Target: helix-turn-helix domain protein from a mine drainage metagenome.

Target sequence: MAHKKKHALCYLRTHRRLWGLTQQDLAGLMGFQSAGHVSRIENGKRDPTIETALACEVLFGVSPSVMFPQAYDAVEERVMRDIHRLDGTLSDTSAVDLRKRELLSSAFARAITRPNAC

Starting binder: MKKEIEKLKKKYKKLMRESPDKEKVLENMEKDLYQIEKKVRYNPKLYKEFLKEVKELLKEIEEIIEE

Here is the predicted structure of the unmutated complex.
């Protein structure tokens, strides 16, 4: 498994530069006290909070999973592992458990589906 | 992997210069890079090389943006 490292990949800097925003401009838009927080996120030294990731989508129109792919991968991997664990506890004879399994199967299917099916 | 990124670099530098919708070009580039990342994420040596190549690509794309 690829481990999350300092220097984690995100695309925030490229999108910020596309629109001519300074790091200070972006800090203000995201509610940070300084450009340093933006720099740390851009360089992968700090994970975005959920509010920050959503603010990026509001501002740039780019979903958190596309903007912060390594953060998404880490969450996806943990969730898939926990899906496997939960699935192993479900009964084949309970209507509630069958419904749970339906959700878990859908989540697994989405995780293996490529965004551009080709 | 290096050849796959070189192909993407060539493609997306051209698109960034020529396309009127640069925001969409970046989004598509990011999705294509994700597909490569999935292939190499479990090999630490290849992943380190992937990050290096992507950082170089982003620098070149940013230079084109400033043109």

All structures and outcomes described here were predicted by computation, and none was measured in an experiment.

Round 1 introduced M16I+E37Q into the starting binder, the first parent, and scored far below it. In the parent, M16 on helix 1 grazed target L18, and E37 on helix 2 sat near the like-charged target D73. The variant could not be placed reliably, leaving each mutation's share unclear.

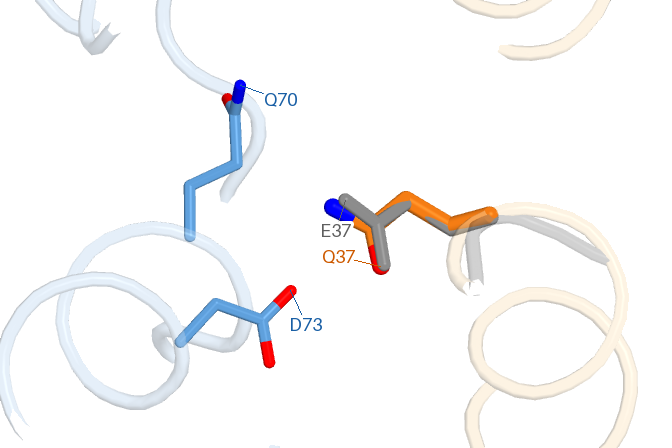
E37Q overlaid on the parent's pose, with the old side chain gray, the new one orange, and target Q70 and D73 blue. The close-ups each come from a single predicted structure, whose polar contacts are dashed; the discussion ignores those that don't recur across predictions.

Round 2 tried E37Q alone, and predicted affinity was again much lower. Removing a negative charge beside target D73 should ease repulsion, yet no dependable binding mode emerged. The contacts did not explain this.

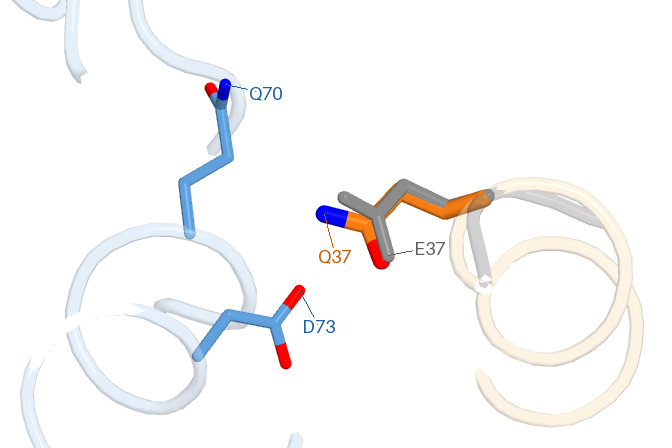
E37Q overlaid on the parent's pose near target Q70 and D73.

In round 3, K31L was predicted to bind worse. On helix 2, K31 had rested against target V66, whereas the leucine found no stable partner, and binder Y47 stopped packing against target Q70. Added hydrophobicity apparently offered little without a surface to cover.

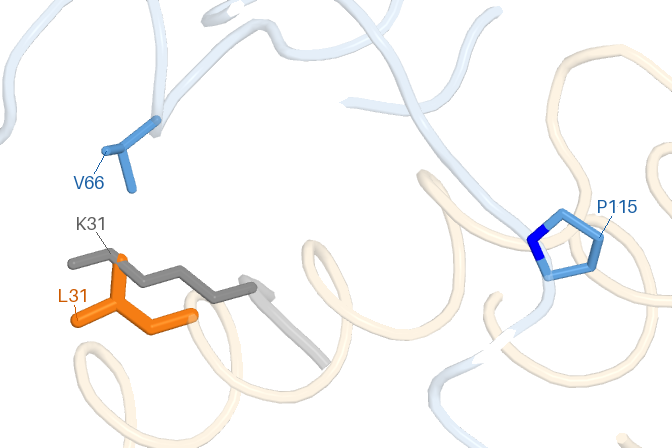
K31L with target V66 and P115.

Round 4, Y42F, was expected to reduce affinity sharply. This binder loop residue had leaned on target M1, and removing its hydroxyl left the complex unresolved. A polar group may matter here, although the parent showed no hydrogen bond from it to the target.

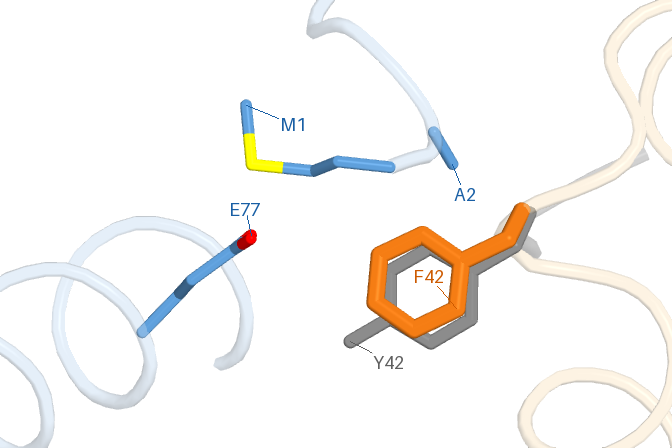
Y42F overlaid on the parent's pose near target M1, A2 and E77.

Round 5 combined E23K+E37Q, scored above the parent and replaced it. On helix 2, K23 kept the contact with target W19, while Q37 hydrogen-bonded to the backbone of target P69. Target Q70 traded binder Y47 for L51. Since E37Q alone had scored poorly, E23K made the difference in this background, perhaps because a cation suits the tryptophan ring. Whether E37Q was needed remained untested.

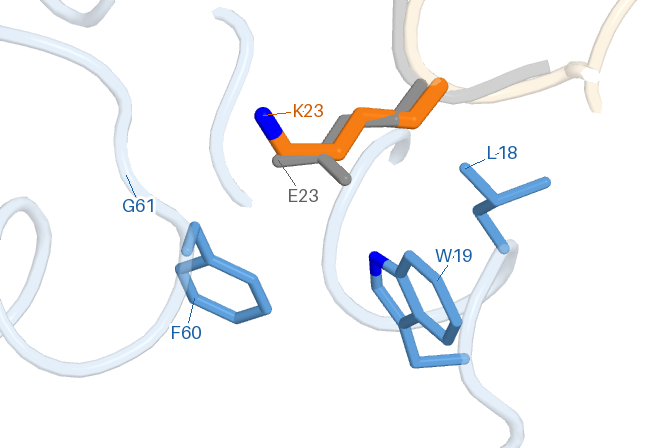
E23K with target L18, W19, F60 and G61.

Round 6, L26T+Y47M, was predicted to bind far worse. Binder L26 had nestled against target T14, H15 and L18, while Y47 on helix 3 only brushed target Q70 and D73. No reliable pose remained. A smaller, polar threonine may cover that target helix poorly, but neither mutation was isolated.

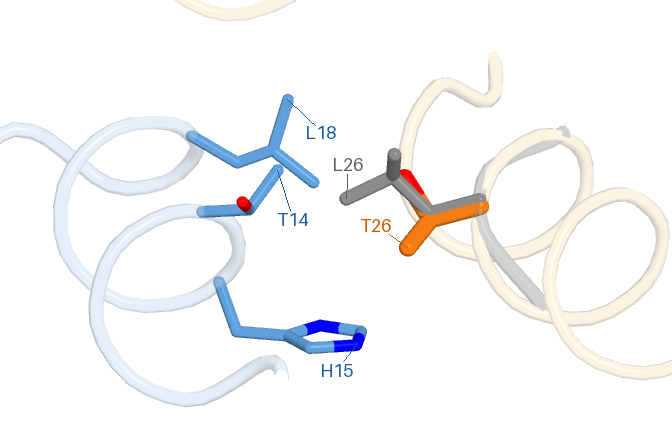
L26T overlaid on the parent's pose near target T14, H15 and L18.

With K38Y+L51W in round 7, predicted affinity was far lower. Binder K38 had scarcely reached target R114, whereas L51 on helix 3 lay against target L9 and Q70. Tryptophan may have been too bulky there, though the uncertain structure and the second mutation left this a guess.

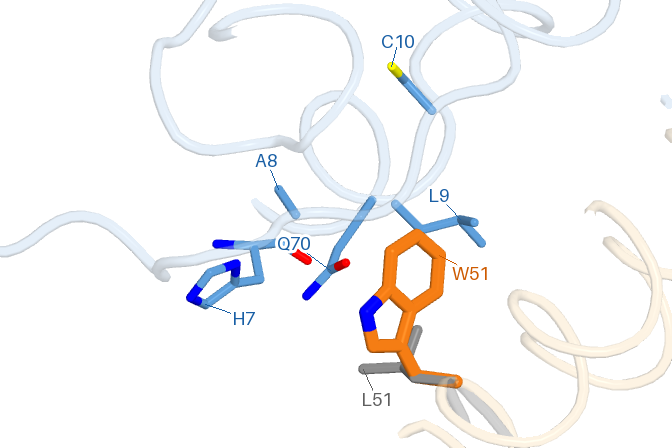
L51W overlaid on the parent's pose near target H7, A8, L9, C10 and Q70.

Round 8, E27Y+L58Q, scored about level with the parent and was not kept. Binder Y27 reached target V66, and Y34 gained contacts with target P69, Y72 and E76. On helix 3, Q58 exchanged packing against target Y11 for hydrogen bonds to target T14 and the C10 backbone; binder L33 also left Y11. The gains and losses may have cancelled.

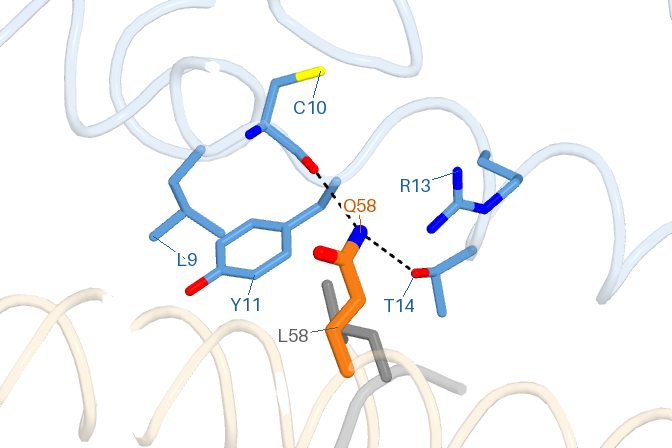
L58Q with target L9, C10, Y11, R13 and T14.

In round 9, L26T+I65L was expected to hurt considerably. Binder L26 and I65, the latter near the end of helix 3, had both contacted target L18, and the variant had no trustworthy placement. L26T again fell under suspicion, but the altered branching at position 65 could also have mattered.

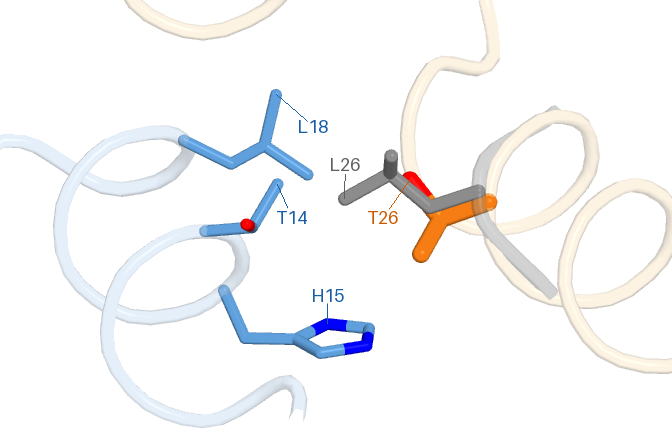
L26T overlaid on the parent's pose beside target T14, H15 and L18.

Round 10, L26Q+Y34D, scored far below the parent. On helix 2, Y34 had packed against and hydrogen-bonded to target R114. The variant's pose was uncertain, but aspartate removed the ring and may have been repelled by target D73 and E76. Glutamine also put a polar group where binder L26 had met target L18.

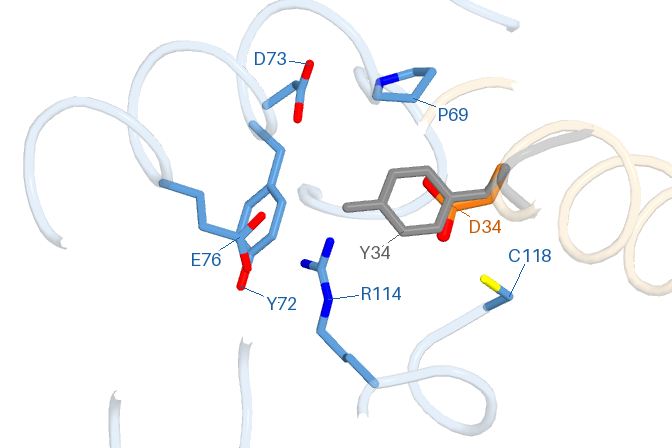
Y34D overlaid on the parent's pose near target P69, Y72, D73, E76 and R114.

Round 11 tested L58Y+E66R, which was predicted to bind much worse. On helix 3, L58 had contacted target Y11, and E66 had formed a salt bridge with target R17. No convincing complex emerged. Repulsion between the arginines or crowding by the tyrosine could each account for this.

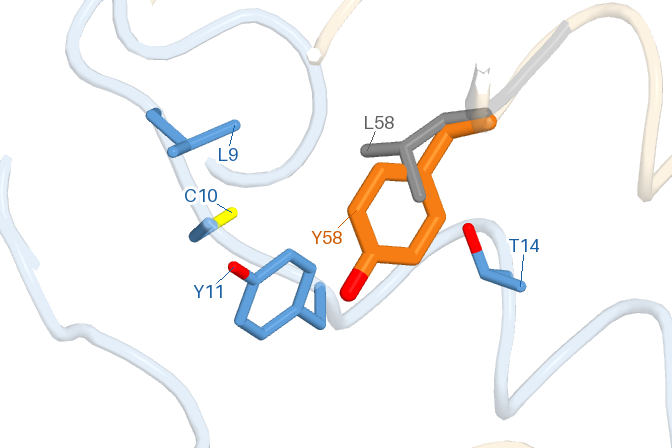
L58Y overlaid on the parent's pose near target L9, C10, Y11 and T14.

In round 12, E27I+Y47Q was expected to enhance affinity and became the parent. Binder E27 had only skimmed the target loop at G61 and V62, whereas I27 packed against V62, and binder K23 gained contact with target G61 and a hydrogen bond to the F60 backbone. Binder Q47 had no lasting partner, while L51 and K55 lost contacts with target Q70 and H7, respectively. The nonpolar match at position 27 was a plausible cause, though not tested alone.

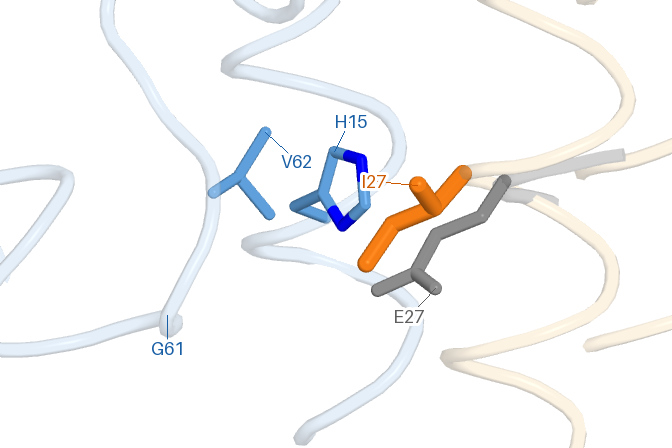
E27I with target H15, G61 and V62.

Round 13, E30N+K39L, lowered predicted affinity. On helix 2, the shorter N30 still contacted target Y11 and V66 and hydrogen-bonded to H15, but no longer packed against that histidine. Binder position 39 had no consistent target contact either way. Binder Y34 and R41 also lost packing against target Y72 and E77, respectively. Despite new contacts elsewhere, glutamate's reach or charge may have been missed.

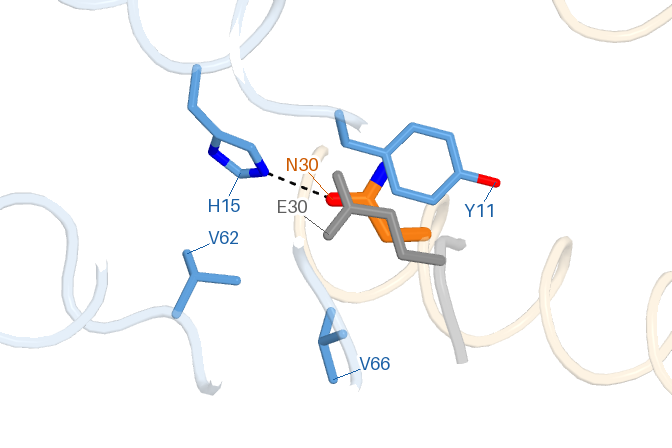
E30N with target Y11, H15, V62 and V66.

Round 14, Q35H+L51M, scored below the parent. Binder position 35 stayed marginal, shifting from target T113 to P115, while M51 kept target L9 and added Q70. Binder K38 gained a salt bridge with target E76, but R41 lost its packing against target E77. These contacts gave no clear explanation.

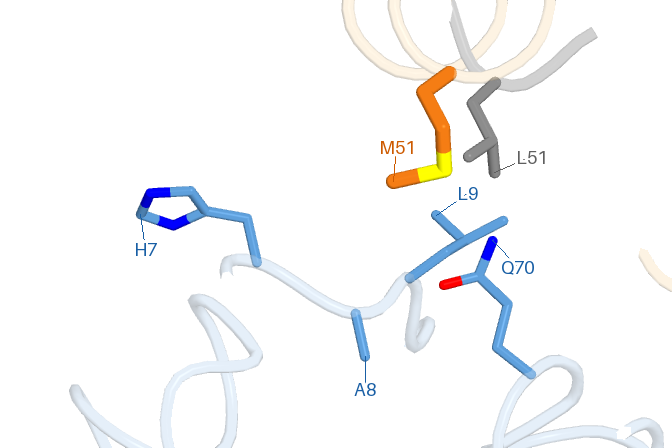
L51M with target H7, A8, L9 and Q70.

In round 15, K22M was expected to reduce affinity greatly. On helix 2, K22 had lain against target L18. Methionine could supply similar nonpolar packing, yet the binder could no longer be positioned with confidence. The charge may have mattered, although no target salt bridge accounted for it.

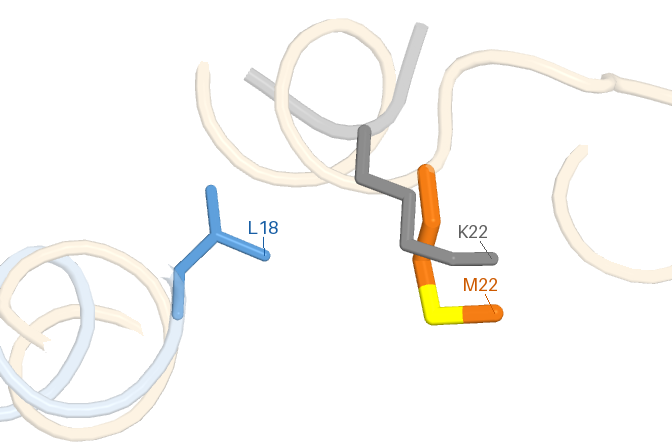
K22M overlaid on the parent's pose near target L18.

Round 16 revisited K31L, which was predicted to bind better and was kept. Where K31 had met target V66, L31 packed against the target loop residues R114, P115 and A117. Binder I27 also reached target A117, and the backbone of binder N28 hydrogen-bonded to target R114. The reversal from round 3 showed a dependence on background: I27, one helical turn away, may have joined L31 in a nonpolar patch that held this loop.

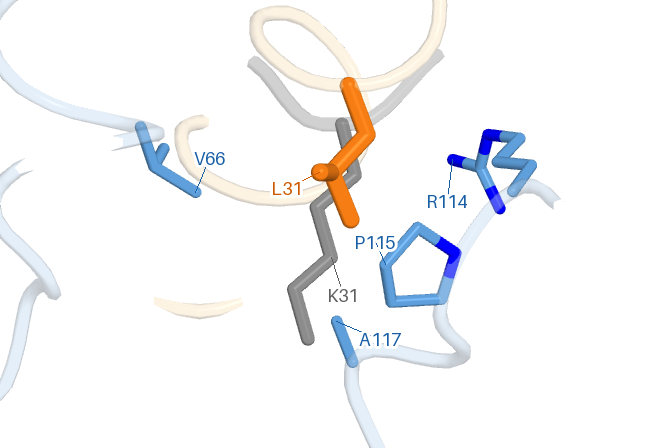
K31L with target V66, R114, P115 and A117.

The best design carried E23K+E27I+K31L+E37Q+Y47Q and scored far above the start, with a confidently predicted interface.

Final binder: MKKEIEKLKKKYKKLMRESPDKKKVLINMELDLYQIQKKVRYNPKLQKEFLKEVKELLKEIEEIIEE

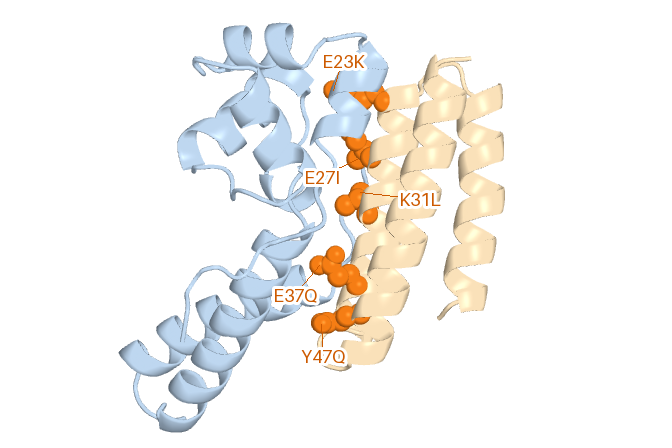
The final complex, with the target pale blue, the binder pale orange and the mutated side chains as orange spheres.

Overall, the predictions favored nonpolar packing from binder helices 2 and 3: L26 and I65 against target L18, L33 and L58 against target Y11, and L51 and V54 against target L9. They also favored aliphatic residues at binder positions 27 and 31, facing the target loops around V62 and P115, with leucine at 31 helping only in the later background.

Around this core, the preferred binder had lysines at 22 and 23 beside target L18 and W19, glutamate at 30 against target H15, and tyrosine at 34 over target P69 and Y72. Charges were complementary, with binder E62 and E66 meeting target R17, and binder R41 meeting target D73 and E76. Binder Y42 ultimately hydrogen-bonded to target E77.

Single mutations argued against K22M, Y42F and E37Q without E23K. With less certainty, paired mutations argued against polar residues at binder position 26, a shorter side chain at 30, aspartate at 34, bulky aromatics at 51 or 58, and a positive charge at 66.